Student: The target is a Sen15 domain-containing protein from Neocallimastigaceae, named for a tRNA-splicing endonuclease subunit. Its sequence is MEKNPMYSNVKEYCEKYPLKSYNIFQTYLDLCLVKKYEIKNFIDVKELKTIAFEVKNPKENENSIVIPMGINETWSIETLNKTFVELKDISSIIYAILSSDSSIVYYRVSKGMVPPSKLNNTI

The starting design is a 71-residue minibinder: SLRARLPLPEGGQPVAIDIELLDPSHRSRAREHARIVAAQLRKDAEDLPGSSRERAVAEIRRFVESVERLN

Computed backbone of the complex, before any changes:
Amino acid sequence: MEKNPMYSNVKEYCEKYPLKSYNIFQTYLDLCLVKKYEIKNFIDVKELKTIAFEVKNPKENENSIVIPMGINETWSIETLNKTFVELKDISSIIYAILSSDSSIVYYRVSKGMVPPSKLNNTI
Amino acid sequence: SLRARLPLPEGGQPVAIDIELLDPSHRSRAREHARIVAAQLRKDAEDLPGSSRERAVAEIRRFVESVERLN
Repeated sequence: MEKNPMYSNVKEYCEKYPLKSYNIFQTYLDLCLVKKYEIKNFIDVKELKTIAFEVKNPKENENSIVIPMGINETWSIETLNKTFVELKDISSIIYAILSSDSSIVYYRVSKGMVPPSKLNNTI
Repeated sequence: SLRARLPLPEGGQPVAIDIELLDPSHRSRAREHARIVAAQLRKDAEDLPGSSRERAVAEIRRFVESVERLN
């Protein structure tokens, strides 16, 4: 981790949340090197005790919020709701789930405010 | 795409959470993640009122089954 020159770009964030440092750094590398997203901002997510990345996907019009998570971290409806409250005007986030083999799986989690008729017709 | 829609246990107003697996290229890891997430969400769904709880459990099961079929 410290031998990679890209670590200096996230060192202060990894030091703020040492228990998440590997998750933060591995997600940063995947976003930059594999997904090739532009990192627009670093966001402190106090509810989850981690740093999220605001990224621009060149294929999308809106920026995305990517949150590094460990596979065994709590995924609860209460935690999701508190996270959306903390991030305010965000209706969608992306969890980057790091497993023990360092693979990352991405899940989009959105608050659904779609009218019931559309919900019944969409799969 | 793999989706689950879960009612939130929030004061008075049903709000759906839509969960979508964005990249299923890691099938065994996606399956492992889905089962862990589903277990936690099933536990939370026990606090929902009757029909909402049943719907949430059914949606969670459907989501896990869909991820398992990626094999």

How does it sit?

Tutor: The structures and the effects of edits are all computed, not measured. The binder's second strand pairs with a target strand, with Ala16, Asp18, Glu20 and the following loop's Leu22 hydrogen-bonding backbone to backbone with the target's Gly112, Ser110, Arg108 and Tyr106. Its first helix lies across the target's Ile71, Trp75 and Tyr107, and its first strand reaches the target's Ile77.

Student: Suppose I say E10V would impair predicted recognition of the target. True?

Tutor: Not true; predicted recognition improves. Glu10, in the binder's first strand, has no stable contact, whereas valine rests against the target's Asn81. Valine suits strands, which may also help, although some packing elsewhere disappears. This variant becomes the working design.

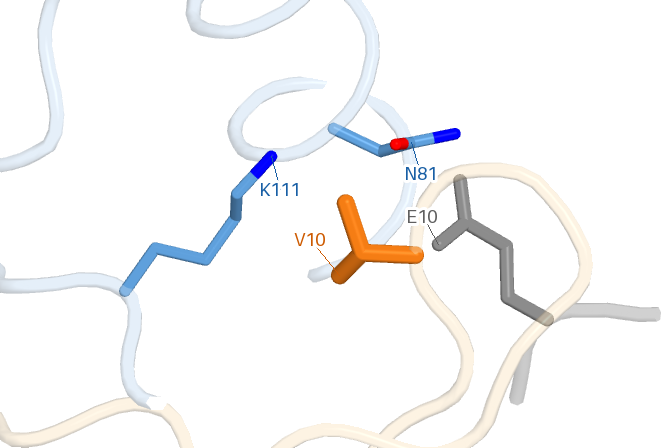
E10V near the target's Asn81 and Lys111, with the old binder overlaid on the new pose, the old side chain gray, the new one orange and target residues blue. Dashes in these pictures mark polar contacts in a single prediction; the text counts only contacts that most of the models share.

Student: Tell me what L22R does to predicted affinity.

Tutor: It leaves it about the same. Binder Leu22 lies against the target's Ile94, Tyr106 and Arg108. Arginine retains only the Tyr106 packing and gives up the backbone hydrogen bond. The contacts don't explain why that costs so little. Leucine stays.

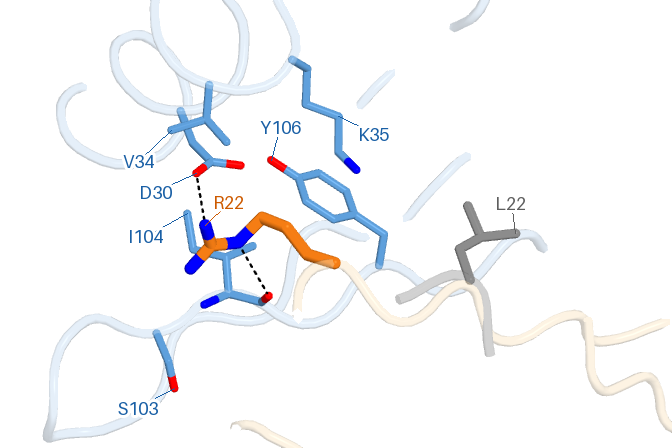
L22R near the target's Asp30, Lys35 and Tyr106, with the old binder overlaid on the new pose.

Student: Is the L21Q variant expected to gain or lose affinity?

Tutor: It is expected to lose affinity. Leu21, ending the binder's second strand, sits against the target's Tyr107. With glutamine, no reliable placement emerges. A polar amide is probably a poor substitute for leucine beside that aromatic ring, so we keep Leu21.

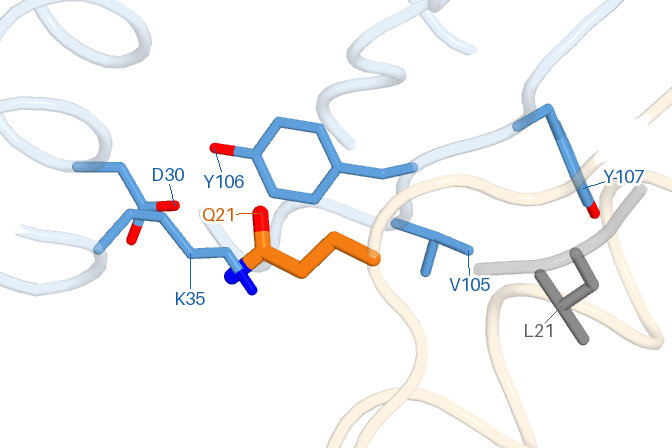
L21Q overlaid on the earlier design's pose, near the target's Val105, Tyr106 and Tyr107.

Student: True or false: E20R, E32Y and A34E together strengthen predicted binding.

Tutor: False; predicted binding gets far weaker. Originally, binder Glu20 pairs with the target's Arg108, while helix residues Glu32 and Ala34 touch its Ile71 and Tyr107. The variant has no dependable pose and is dropped. Arginine might repel Arg108, or glutamate might crowd Tyr107, but neither edit can be singled out.

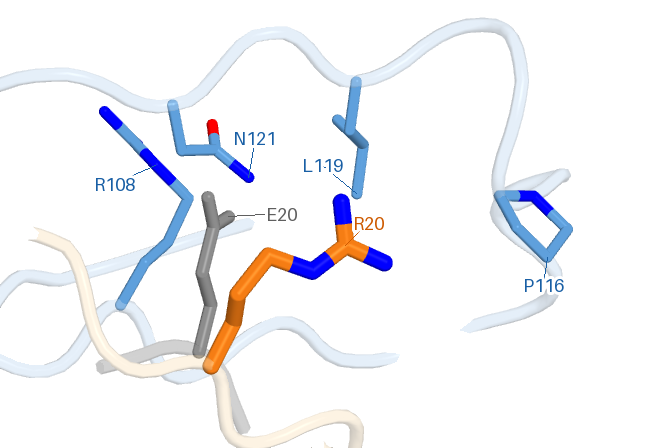
E20R with the target's Arg108, Pro116, Leu119 and Asn121.

Student: Choose one predicted label for V15Q, I17Y and D44Q together: beneficial, detrimental or neutral.

Tutor: Neutral. On the binder's second strand, Ile17 only grazes the target, whereas tyrosine reaches its Leu80, Phe84, Val109 and Lys111 and hydrogen-bonds to Asn81. However, Gln15 gives up valine's packing on the target's Lys111 and Met113. Helix residue Gln44 still bonds to the target's Ile77 backbone. Gains and losses may cancel, and none of these edits is kept.

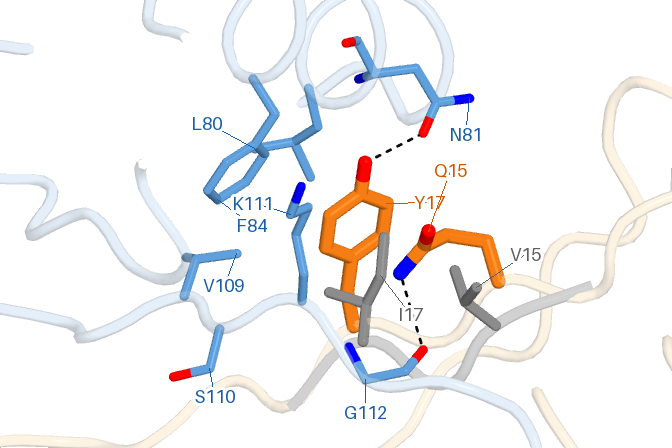
I17Y and V15Q with the target's Leu80, Asn81, Phe84 and Lys111.

Student: After L22I, does predicted binding go down?

Tutor: No, it goes up instead. Like leucine, isoleucine touches the target's Ile94, Tyr106 and Arg108 and makes the backbone bond to Tyr106, so the contacts don't explain the gain. Its branching close to the backbone may favor the extended shape needed for pairing. L22I joins the working design.

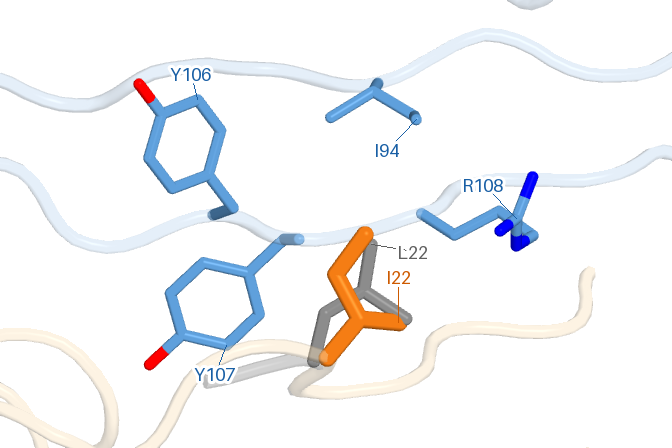
L22I with the target's Ile94, Tyr106, Tyr107 and Arg108.

Student: I17F would impair recognition in the predictions. Is that true?

Tutor: Not true; modelled recognition improves. In the current pose, binder Ile17 touches the target's Ile77 and Lys111. Phenylalanine keeps both and adds Leu80, plausibly filling this largely hydrophobic space better. Tyrosine also reaches Leu80, but its accompanying edits obscure its own effect. We carry I17F forward.

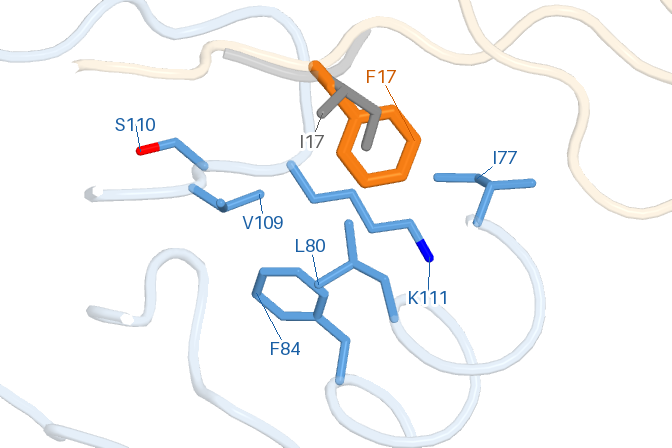
I17F with the target's Ile77, Leu80, Phe84 and Lys111.

Student: What does D18N do to computed affinity?

Tutor: It lowers it sharply. Binder Asp18 pairs with the target's Ser110 through the backbone, and with asparagine the binder has no convincing pose. Asparagine has the same backbone groups, so that contact doesn't account for the drop. Aspartate stays.

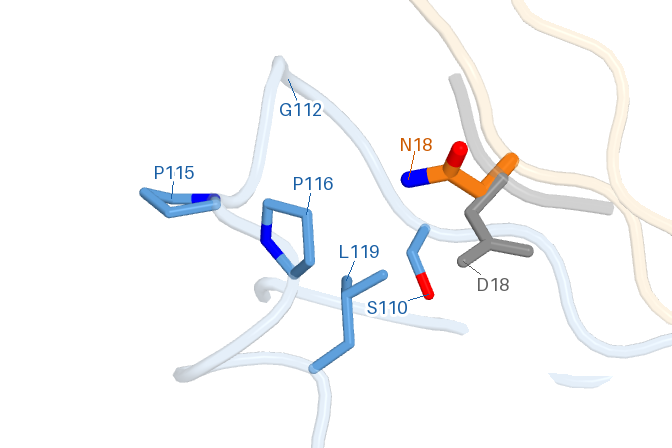
D18N with the target's Ser110, Gly112, Pro115 and Leu119.

Student: Does the variant with H33S, V37I and Q40R gain or lose predicted affinity?

Tutor: It gains predicted affinity. All three lie in the binder's first helix. Ser33 gives up histidine's contacts with the target's Ile71, Ile97, Ser99 and Val105, but hydrogen-bonds to Tyr107. Ile37, like valine, rests on the target's Trp75 and Tyr107. Arg40 stays against Trp75 and adds a bond to the target's Glu73 backbone. The helix may seat better, though the credit belongs to the set, which enters the working design.

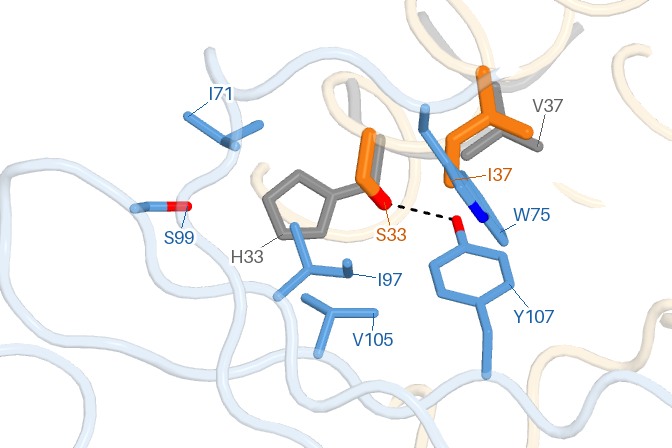
H33S and V37I with the target's Ile71, Trp75, Ile97 and Tyr107.

Student: True or false: A16L strengthens modelled binding.

Tutor: False; modelled binding is essentially unchanged. Alanine and leucine at this binder strand position both bond to the target's Gly112 through the backbone. The larger side chain finds no additional contact, and this variant is set aside.

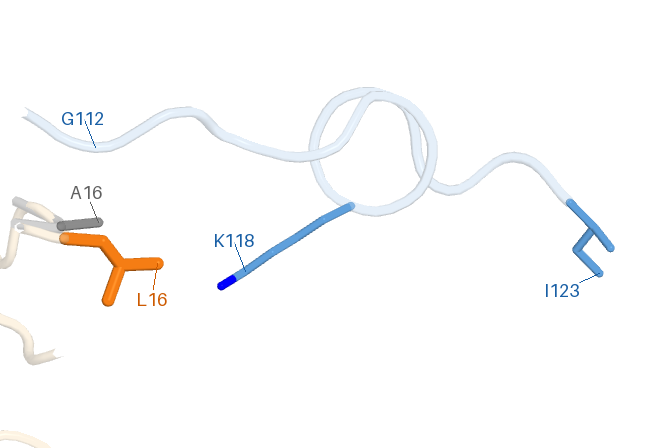
A16L with the target's Gly112, Lys118 and Ile123.

Student: Are D18V, I19L and A34S together predicted to be beneficial, detrimental or neutral?

Tutor: Neutral. Binder Val18 preserves the pairing with the target's Ser110. Leu19 leans on the target's Tyr107 where isoleucine touches Val109, and Ser34 adds a hydrogen bond to Tyr107. None is adopted. Position 18 evidently can do without its charge in this combination, so lost charge is an incomplete explanation for D18N.

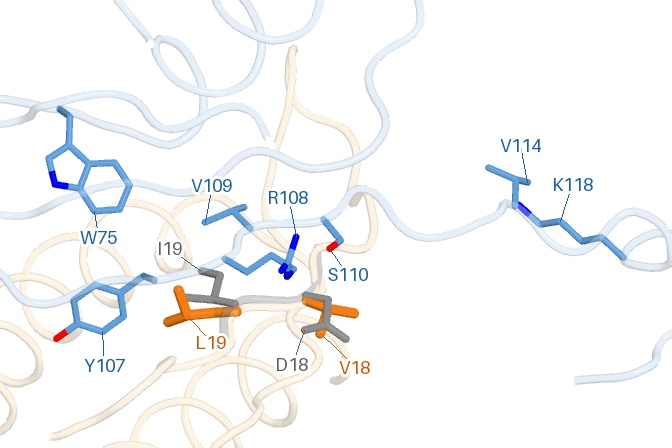
D18V and I19L with the target's Tyr107, Val109 and Ser110.

Student: With L8F, is binding expected to go down?

Tutor: Yes, it is expected to fall. Both residues at this position in the binder's first strand touch the target's Ile77, and the variant even adds contacts elsewhere, so the contacts give no clear reason. The rigid ring may fit less comfortably. Leu8 remains.

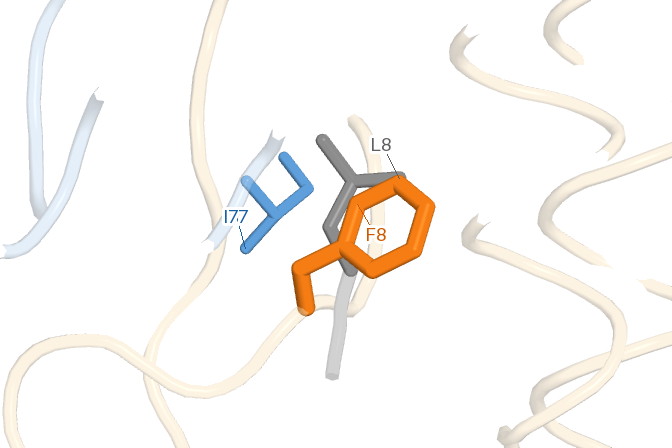
L8F with the target's Ile77.

Student: My claim is that P9G would impair predicted recognition. True?

Tutor: True, predicted recognition is greatly impaired. Binder Pro9 only brushes the target's Ile77, and glycine makes no lasting contact. That small loss seems insufficient, especially as binder Phe17 and Ile19 gain packing. Proline restricts the backbone while glycine frees it, so the first strand may lose a useful shape. We keep proline.

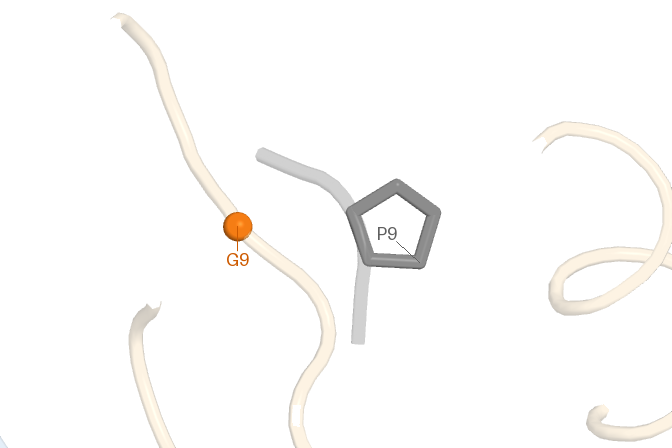
P9G, with no target residue close enough to be drawn.

Student: Tell me what S33I does to expected affinity.

Tutor: It lowers expected affinity. Isoleucine spreads over the target's Ile71, Ile97, Val105 and Tyr107, but cannot make serine's hydrogen bond to Tyr107. Binder Ala34 and Ile37 also lose their contacts with that tyrosine. Extra bulk probably shifts the helix, so Ser33 stays.

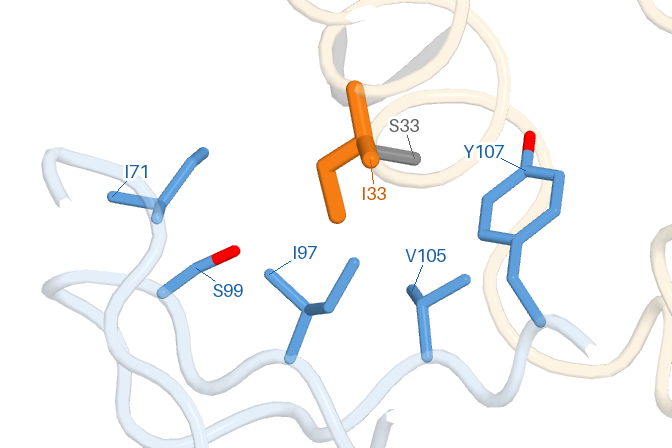
S33I with the target's Ile71, Ile97, Val105 and Tyr107.

Student: Does combining A16L, H26N and S66E gain or lose computed affinity?

Tutor: It gains computed affinity, though the contacts don't show why. Binder Leu16 keeps the bond to the target's Gly112, loop residue Asn26 touches the target's Ser103 less than histidine does, and position 66 in the second helix has no regular target contact either way. A16L alone is neutral, which points to the other edits or the combination. All three join the working design.

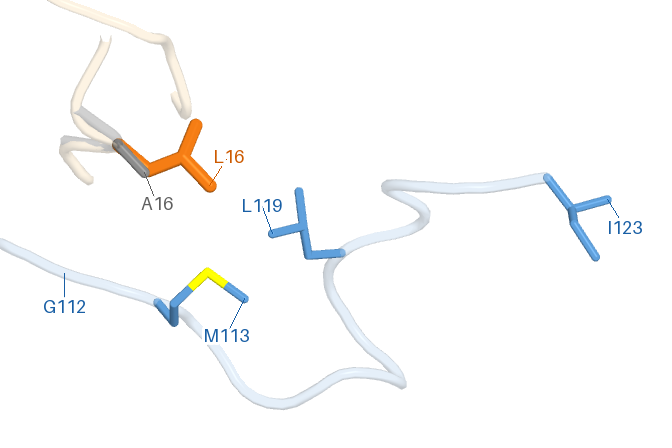
A16L with the target's Gly112, Met113, Leu119 and Ile123.

Student: True or false: L16N strengthens predicted binding.

Tutor: False; predicted binding is essentially unchanged. Asparagine maintains the backbone bond to the target's Gly112, just as leucine and alanine do. The side chain seems to matter little here, and Leu16 stays.

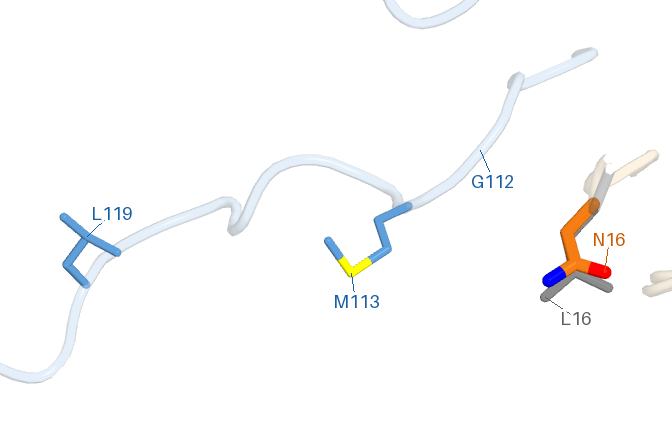
L16N with the target's Gly112, Met113 and Leu119.

Student: Which predicted label fits D44A: beneficial, detrimental or neutral?

Tutor: Neutral. Asp44, in the binder's first helix, touches the target's Ser76 and Ile77 and hydrogen-bonds to the Ile77 backbone. Alanine keeps only the Ile77 packing. Elsewhere, binder Asp23 loses its salt bridge to the target's Lys35. These polar contacts may add little over bonding to water. The working design keeps Asp44.

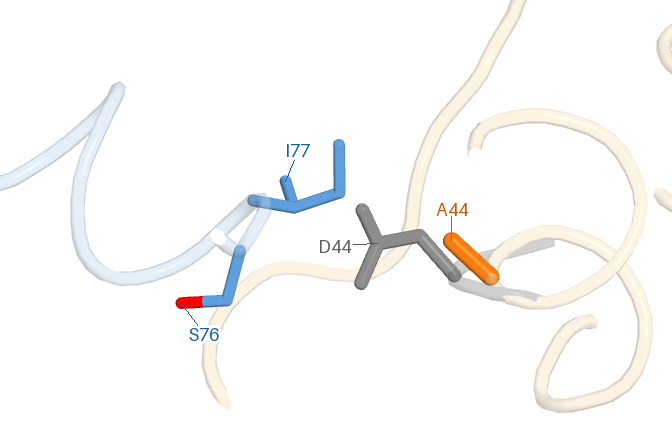
D44A with the target's Ser76 and Ile77.

Student: After R29F, does modelled binding go down?

Tutor: No, it stays level. Arg29, in the binder's first helix, touches the target's Ser99 and forms a salt bridge with Asp101. Phenylalanine trades that bridge for broad packing on target residues including Ile71, Ile97 and Val105. The two arrangements appear comparable, and arginine is retained.

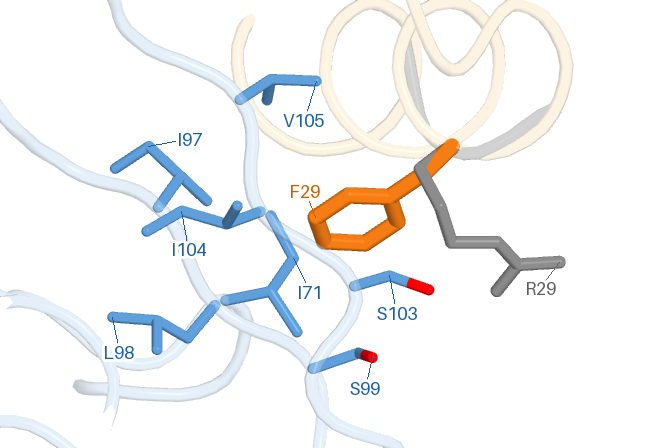
R29F with the target's Ile71, Ile97, Ser99 and Val105.

Student: Which design is best overall?

Tutor: The one carrying E10V, A16L, I17F, L22I, H26N, H33S, V37I, Q40R and S66E. Its interface is confidently modelled, and its predicted binding is far better than the starting design's. Its sequence is SLRARLPLPVGGQPVLFDIELIDPSNRSRARESARIIAARLRKDAEDLPGSSRERAVAEIRRFVEEVERLN

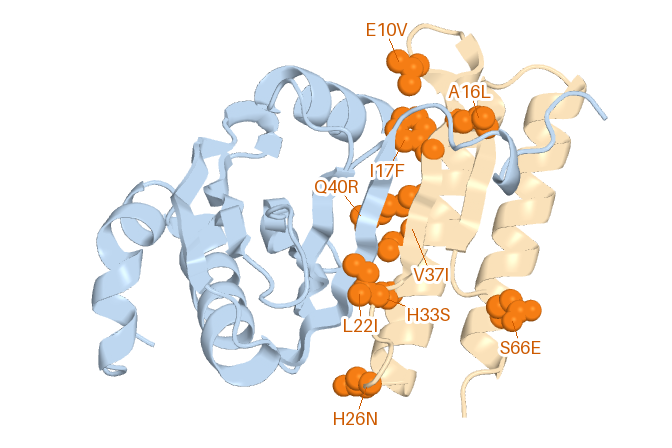
The whole final complex, with the target pale blue, the binder pale orange and side chains that differ from the start as orange spheres.

Student: What does this target want from a binder?

Tutor: The predictions favor a strand pairing with the target from Tyr106 to Gly112, through binder positions 16, 18, 20 and 22, with hydrophobic support: phenylalanine at 17 near the target's Ile77, leucine at 21 against its Tyr107, and isoleucine at 22 against its Ile94. Binder Glu20 also makes a salt bridge with the target's Arg108 in the final design. In the first strand, they favor Leu8, Pro9 and Val10, beside the target's Ile77 and Asn81.

On the binder's helix, they favor small, polar Ser33 bonding to the target's Tyr107, together with Ile37 and Arg40 over its Trp75. Binder positions 16, 29 and 44 tolerate the alternatives tried.

They disfavor phenylalanine at 8, glycine at 9, asparagine at 18, glutamine at 21, isoleucine at 33, and the combination of E20R, E32Y and A34E. Added contact alone does not reliably improve predicted binding; it seems to help when the strand and helix stay well seated.